# Side-chain substitutions in a minibinder against a Bacteroides peptidase C-terminal domain protein

The site posed the problem of covering nonpolar side chains spread across β-strands while also satisfying the polar groups among them. The target was a peptidase C-terminal archaeal/bacterial domain-containing protein from unclassified Bacteroides, and its surface here mixed aliphatic and aromatic residues with a lysine, small polar side chains and exposed backbone. The binder was a 78-residue miniprotein. All structures and binding effects below were model predictions, and experiments might show something different.

Target sequence: MRRYILIFFALFLSAQLFPQFSSDFIEQCSANSGKDATYLKDFQVILEAAQPSQLPPVARYPLVLSKNNIYRFSICTAEGSNGKAILQLYDSNKLIFSSYNKDTGEEYNPFNFMCQKTGIYHVFISFQEGKEGQAVGILSYVTK

Starting binder sequence: DNVPLELIIGQKGDDIRVFIYYKDKDLDTSYYEELNRADSIEEAKEKVKWYKEHIAPDAKVGKMSLKEILKQPNVVLN

This is the structural model for those sequences.
């Protein structure tokens, strides 16, 4: 009887340490990128709500993109998040594309990027209105 | 125009990963970006071949110890 209690307690503690994102969420989001695209990588993001004296949190990911390729970016917000995720692609300080237009409320998800210059780009992931949330971004290669 | 891309297999024992290396000559900086992990060298070579065939046909192919890669200043891990 004591042995079963200890085993149960240890299993409970182990379960709490393991998953941050379910593999089903990432796989489902990746599938939403479409059949004409091949998965390259994902960006798993957990951000807290903006504090009153702080700028909204942003996750930032550098990546190398090659010219003459079409890339597809998609963003999925995890259920239970207070904010809806935004994915933005930058070339240095220049915004290339955003999944969300704050002026119109329009969403562009997924979006394609025809890379015309090989180089370092940045993916910025944040949540609308600086709210807390969890999200996964997917980068894919579009078959020509 | 002549951007030096390289696909690099990094290995430390059973830890095998595929990286893309990019050098920005204008900023005199370089990046190692982790693309994939592999269960064997053969799988890593297949992933490199696919990437070269579809994404970066002009990329060179190399091999480097994973320990040396992880010491570099601009390493992006997955």
């Amino acid at each position: 009887m004591r042995r079963y209690i200890l085993i149960f307690f240890a299993l409970f503690l182990s379960a709490q340490l393991f998953p941050q994102f379910s593999s089903d969420f990432i796989e489902q989001c990746s599938a939403n990128s479409g059949k004409d695209a091949t998965y390259l990588k994902d960006f798993q993001v957990i951000l807290e709500a903006a504090q009153p004296s702080q700028l909204p949190p942003v996750a930032r990911y550098p990546l190398v993109l090659s010219k003459n390729n079409i890339y597809r970016f998609s963003i999925c917000t995890a259920e239970g998040s207070n904010g809806k995720a935004i994915l933005q692609l930058y070339d240095s300080n220049k915004l290339i594309f955003s999944s969300y237009n704050k002026d119109t409320g329009e969403e562009y998800n997924p979006f394609n990027f025809m890379c015309q210059k090989t180089g370092i780009y940045h993916v910025f992931i944040s949540f609308q209105e600086g709210k807390e949330g969890q999200a996964v971004g997917i980068l894919s290669y579009v078959t020509k | 125009d002549n951007v030096p891309l390289e696909l690099i297999i990094g290995q430390k024992g059973d830890d095998i990963r595929v990286f893309i290396y990019y050098k920005d000559k204008d900023l005199d900086t370089s990046y190692y970006e982790e693309l994939n992990r592999a269960d064997s060298i053969e799988e890593a070579k297949e992933k490199v071949k696919w990437y070269k065939e579809h994404i970066a046909p002009d990329a060179k192919v190399g091999k480097m110890s994973l320990k040396e890669i992880l010491k570099q200043p601009n390493v992006v891990l997955n």

In the starting model, the binder's strands lay against target P62, L63, V64 and the stretch from T118 to I120, and its helix met target T38, L40, N69 and Y141. Each design was made from, and compared with, the baseline, meaning the best design up to that point.

1. H54Y was predicted to weaken binding greatly. H54, in the binder's helix, had rested against target Y141 and hydrogen-bonded to it through its backbone, whereas the variant had no reliable pose. Tyrosine could in principle make the same backbone bond, so its larger ring may have fitted poorly.

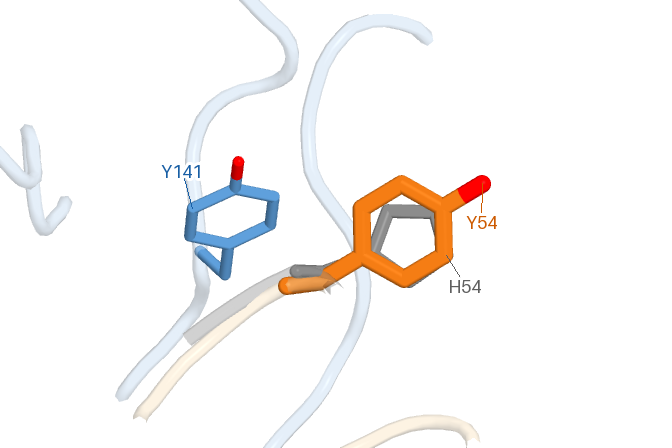
H54Y is laid onto the baseline pose beside target Y141, with the old side chain in gray, the new one in orange and the target residue in blue. Dashes in these pictures mark polar contacts in a single prediction; a bond that most other predictions lack is treated as absent in the text.

2. I20Q made the modelled interaction much weaker. I20, on the binder's second strand, had packed against target V64, and with glutamine the binder could not be placed with confidence. An amide facing a valine would probably shed water without gaining a hydrogen-bond partner.

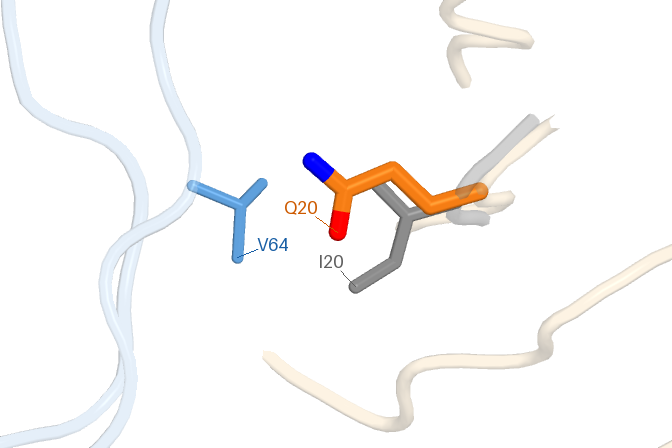
I20Q is shown with target V64.

3. I20R, at the same position, was predicted to be severely damaging. The nonpolar contact with target V64 gave way to an uncertain pose. A long, charged side chain was presumably costly to bury against a hydrocarbon surface.

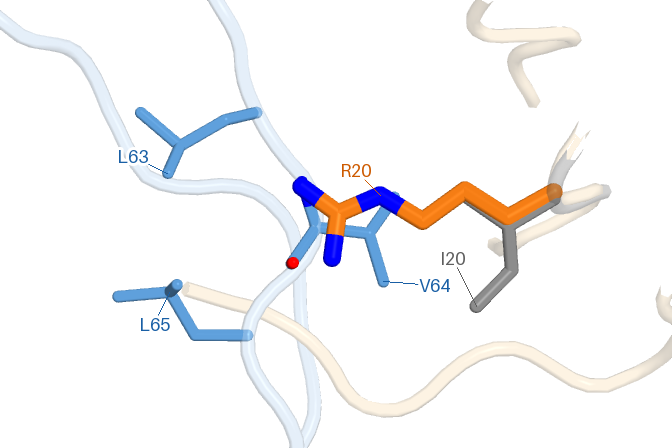
I20R is overlaid on the baseline pose near target L63, V64 and L65.

4. H54I was predicted to weaken binding sharply. No dependable arrangement replaced the contacts between histidine and target Y141. Since both an aromatic and a branched aliphatic replacement fared badly, the position appeared to depend on the compact shape or polarity of histidine.

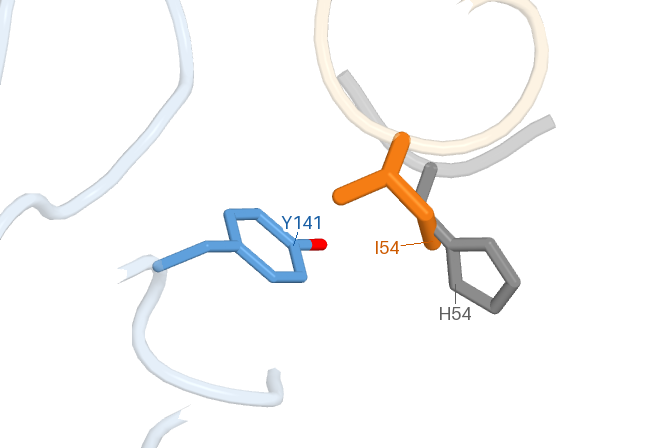
H54I is superimposed on the baseline pose next to target Y141.

5. A56F was predicted to strengthen binding. Alanine, in the binder loop after the helix, had only grazed target S66, while phenylalanine packed against it. The larger side chain probably covered surface that a methyl group could hardly reach. A56F was carried forward in the new baseline.

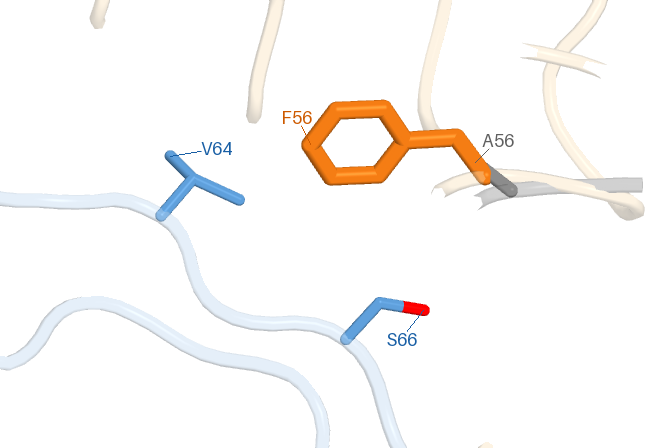
A56F is shown with target V64 and S66.

6. With I55Y, the modelled interaction became far weaker. Binder I55 had nestled against target L40 and Y141 while its backbone hydrogen-bonded to S66 and N69. The variant gave no trustworthy pose, suggesting that a rigid phenol ring did not fit where the helix approached the target so closely.

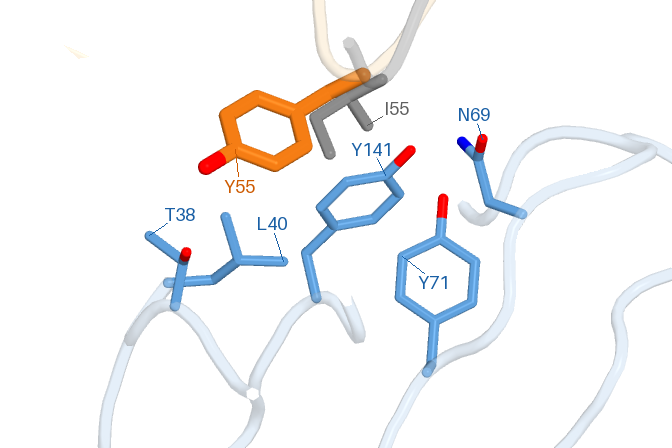
I55Y is shown among target T38, L40, N69, Y71 and Y141.

7. W50L was predicted to be highly damaging. The tryptophan in the binder's helix had spanned target T38, L40 and Y141, but leucine kept no consistent contact. Binder Y51 gained a contact with target L40, which apparently could not replace the broad indole surface.

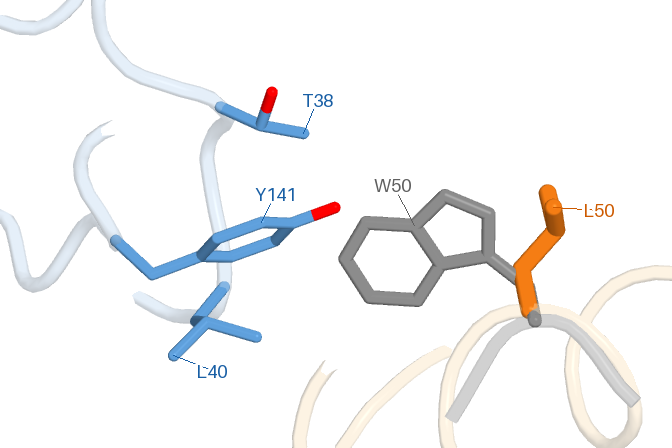
W50L is shown facing target T38, L40 and Y141.

8. I20M was predicted to weaken binding substantially. Where isoleucine had packed against target V64, methionine only brushed it. Nonpolar character alone therefore seemed insufficient, and the branched, less flexible shape of isoleucine probably mattered as well.

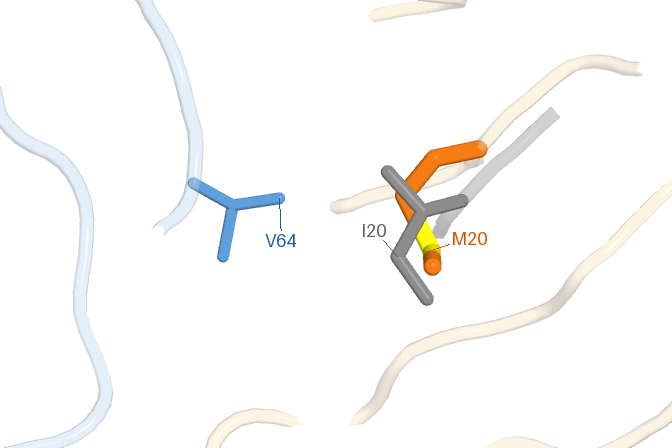
I20M is shown beside target V64.

9. E33K left the modelled interaction much weaker. E33, on the binder's third strand, had formed a salt bridge with target K41 and a hydrogen bond to the backbone of target V64. The variant could not be positioned reliably. Lysine would be expected to repel K41, and its side chain cannot accept a hydrogen bond as a carboxylate does.

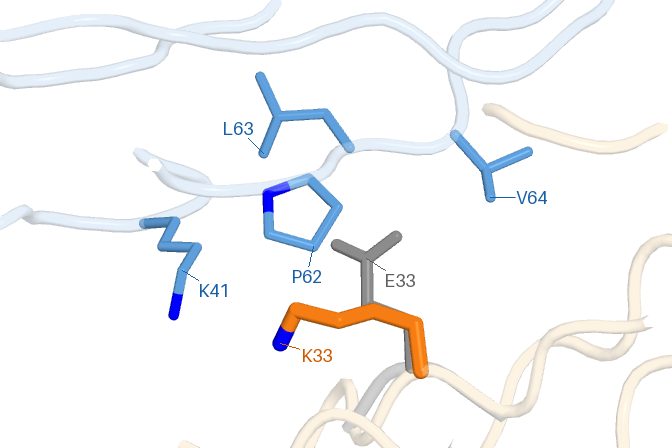
E33K is shown with target K41, P62, L63 and V64.

10. F56R was predicted to be very damaging. The binder's phenylalanine had lain against target S66, and with arginine no convincing pose emerged. Greater size than alanine was evidently not enough, and the charge may have been unwelcome at this position.

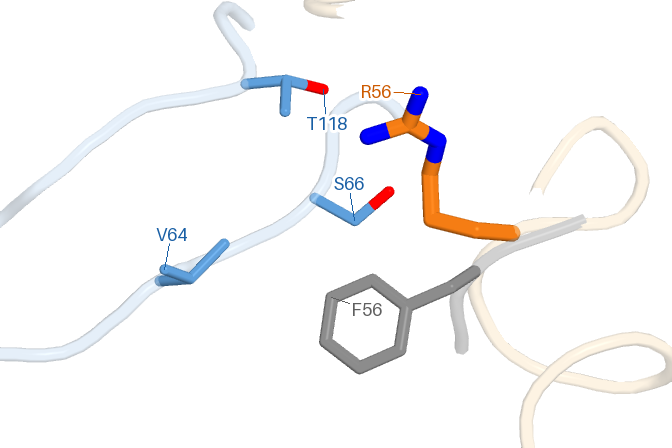
F56R is laid onto the baseline pose near target V64, S66 and T118.

11. Y22A+K63Y was predicted to be advantageous. Y22, on the binder's second strand, had contacted target V64, G119 and I120, of which alanine retained only I120. Meanwhile binder N2 packed against target T118, and both N2 and the backbone of binder V3 hydrogen-bonded to the T118 backbone. Binder position 63, on the fourth strand, had no persistent contact before or after. Removing the ring at position 22 may have let the N-terminus settle closer, but neither substitution was tested alone. Both entered the baseline.

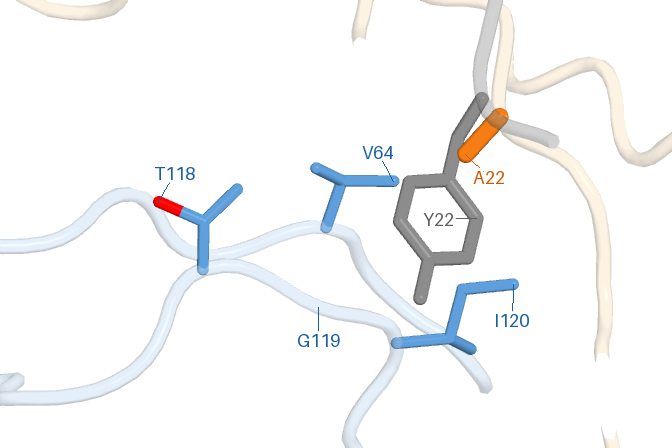
Y22A is shown with target V64, T118, G119 and I120.

12. I20S was predicted to weaken binding markedly. Isoleucine had still been in contact with target V64, and the serine variant lacked a reliable pose. Serine was probably too short and too polar to cover the valine, consistent with the close nonpolar fit suggested by the earlier substitutions here.

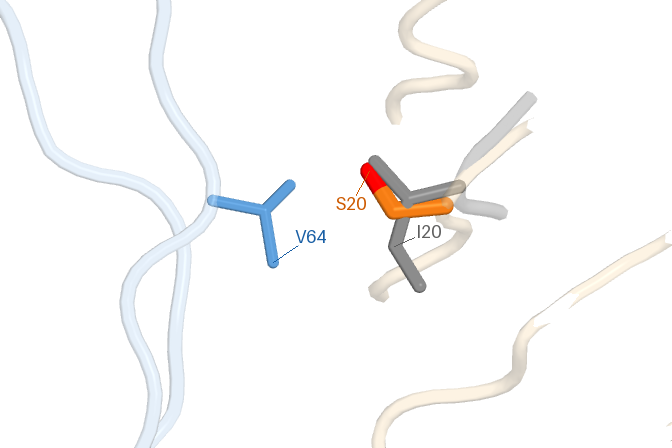
I20S is shown next to target V64.

13. I55M made the modelled interaction far weaker. Methionine preserved the packing against target L40 and Y141 and the backbone bonds to S66 and N69, and it also reached target Y71. Elsewhere, binder D26 lost a hydrogen bond to target S92, and binder F56 lost contact with target V64. The longer side chain may have shifted the binder, although the local contacts did not explain so large an effect.

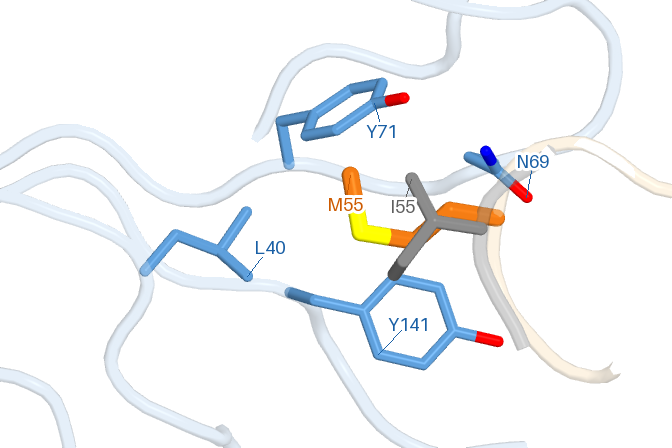
I55M is shown among target L40, N69, Y71 and Y141.

14. With Y31L, the modelled interaction got stronger. Y31, on the binder's third strand, had touched target P62, V64 and I120 and hydrogen-bonded to the P62 backbone. Leucine packed against target P62, L63 and I120, and binder A22 gained contact with target V64. The contacts that binder N2 and V3 had gained with target T118 in design 11 disappeared. A closer nonpolar fit between the strands may have outweighed the lost hydrogen bonds, and Y31L joined the baseline.

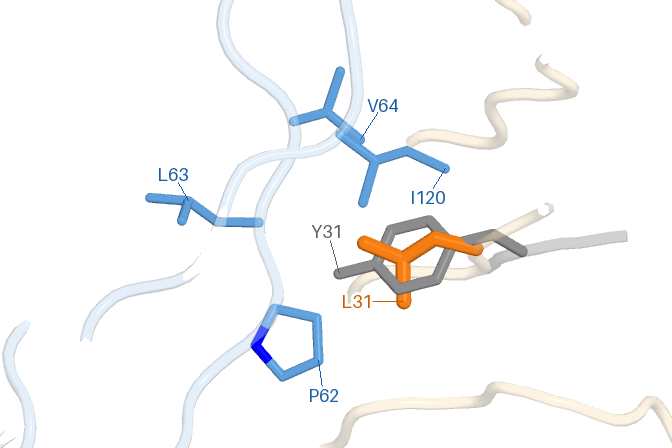
Y31L is shown with target P62, L63, V64 and I120.

15. D1M was predicted to be tolerated, with essentially no change in binding. The binder's first residue had scarcely reached target K117, and methionine found no steady partner. Binder N78 gained a hydrogen bond to target K41, while binder L5 lost contact with target V64. The terminal side chain seemed to contribute little, and the baseline was kept.

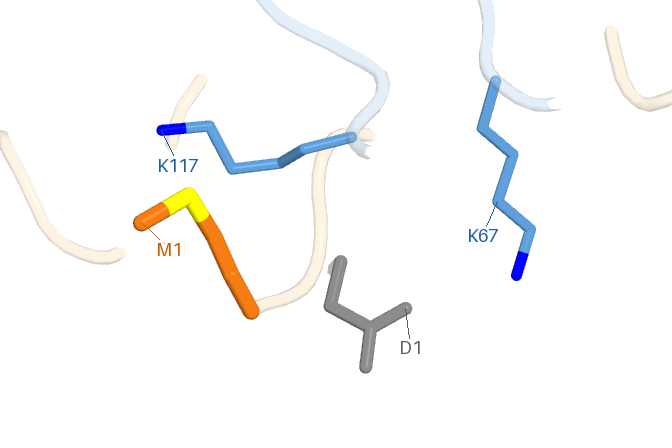
D1M is shown with target K67 and K117.

16. V3I+F56V left predicted binding about the same. Binder V3 had contacted target T118 and G119, whereas isoleucine met only T118, and valine at position 56 merely grazed target S66. Binder W50 gained contact with target Y141, and binder I55 lost its backbone bond to target S66. The two substitutions could have been individually neutral or could have offset each other. Neither was carried forward.

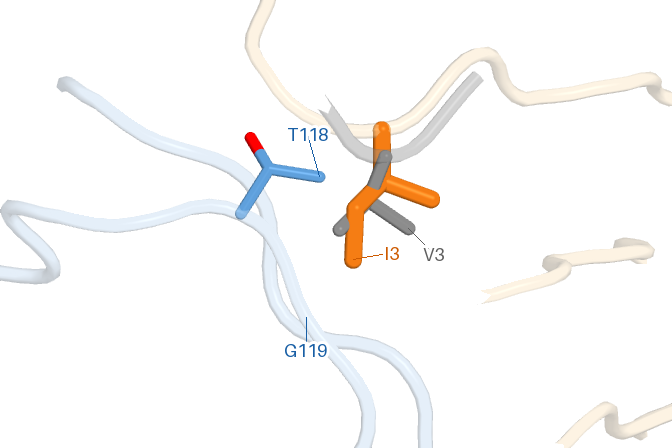
V3I is shown beside target T118 and G119.

17. L31V+E33H was predicted to be strongly damaging. Valine kept the contacts with target P62 and I120 but no longer reached L63. Histidine lay against target K41 and L63 without glutamate's salt bridge or its bond to the V64 backbone. Binder N78 gained a hydrogen bond to target K41, but binder V3 and W50 lost contact with target T118 and L40, respectively. Loss of the carboxylate was a plausible cause, given design 9, though a contribution from L31V could not be excluded.

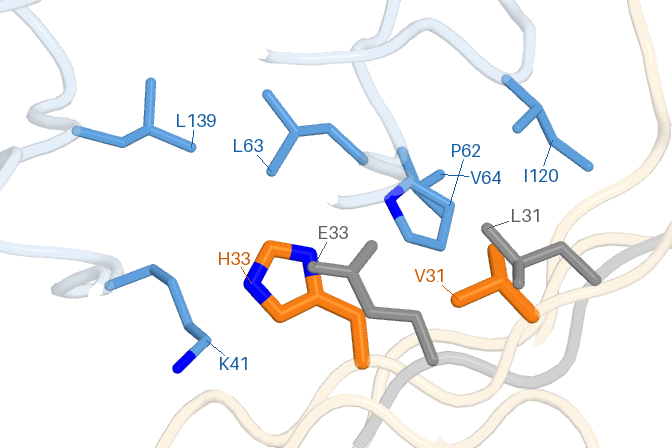
L31V+E33H is shown with target K41, P62, L63, V64, I120 and L139.

The best design overall was design 14, which carried Y22A+Y31L+A56F+K63Y. It was predicted to bind far better than the starting binder, and its interface was modelled with confidence.

Final binder sequence: DNVPLELIIGQKGDDIRVFIYAKDKDLDTSLYEELNRADSIEEAKEKVKWYKEHIFPDAKVGYMSLKEILKQPNVVLN

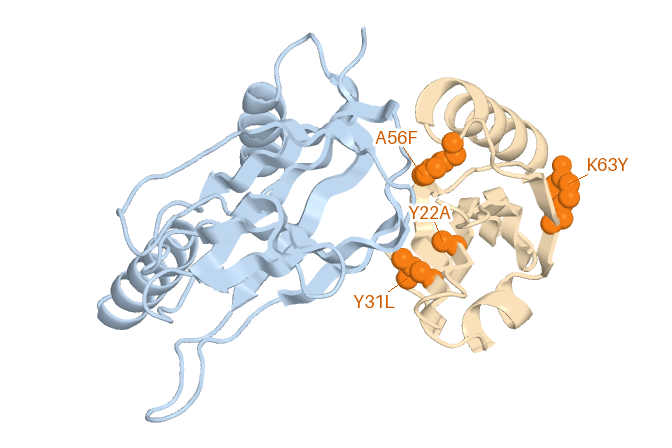
The final complex is shown with the target in pale blue, the binder in pale orange and the side chains that differ from the start as orange spheres.

On the binder's strands, the predictions favored closely fitting aliphatic side chains over target P62, L63, V64 and I120. These were isoleucine at position 20, leucine at 31 and alanine at 22, the last assessed only together with K63Y. Beside this patch they favored glutamate at binder position 33, which engaged both target K41 and the V64 backbone. In the binder's helix, they favored the broad ring of W50 over target T38 and L40, with H54 and I55 against target Y141 and their backbones hydrogen-bonded to the target. Binder position 56 appeared to suit a nonpolar residue larger than alanine near target S66, while the N-terminus tolerated the changes tried.

The predictions argued against polar or charged side chains at binder position 20, positive charge at 33 or 56, a smaller residue at 50, and tyrosine or isoleucine at 54. They also disfavored tyrosine at 55 and even methionine in place of I20 or I55, which suggested that this target selected for side-chain shape as well as nonpolar character.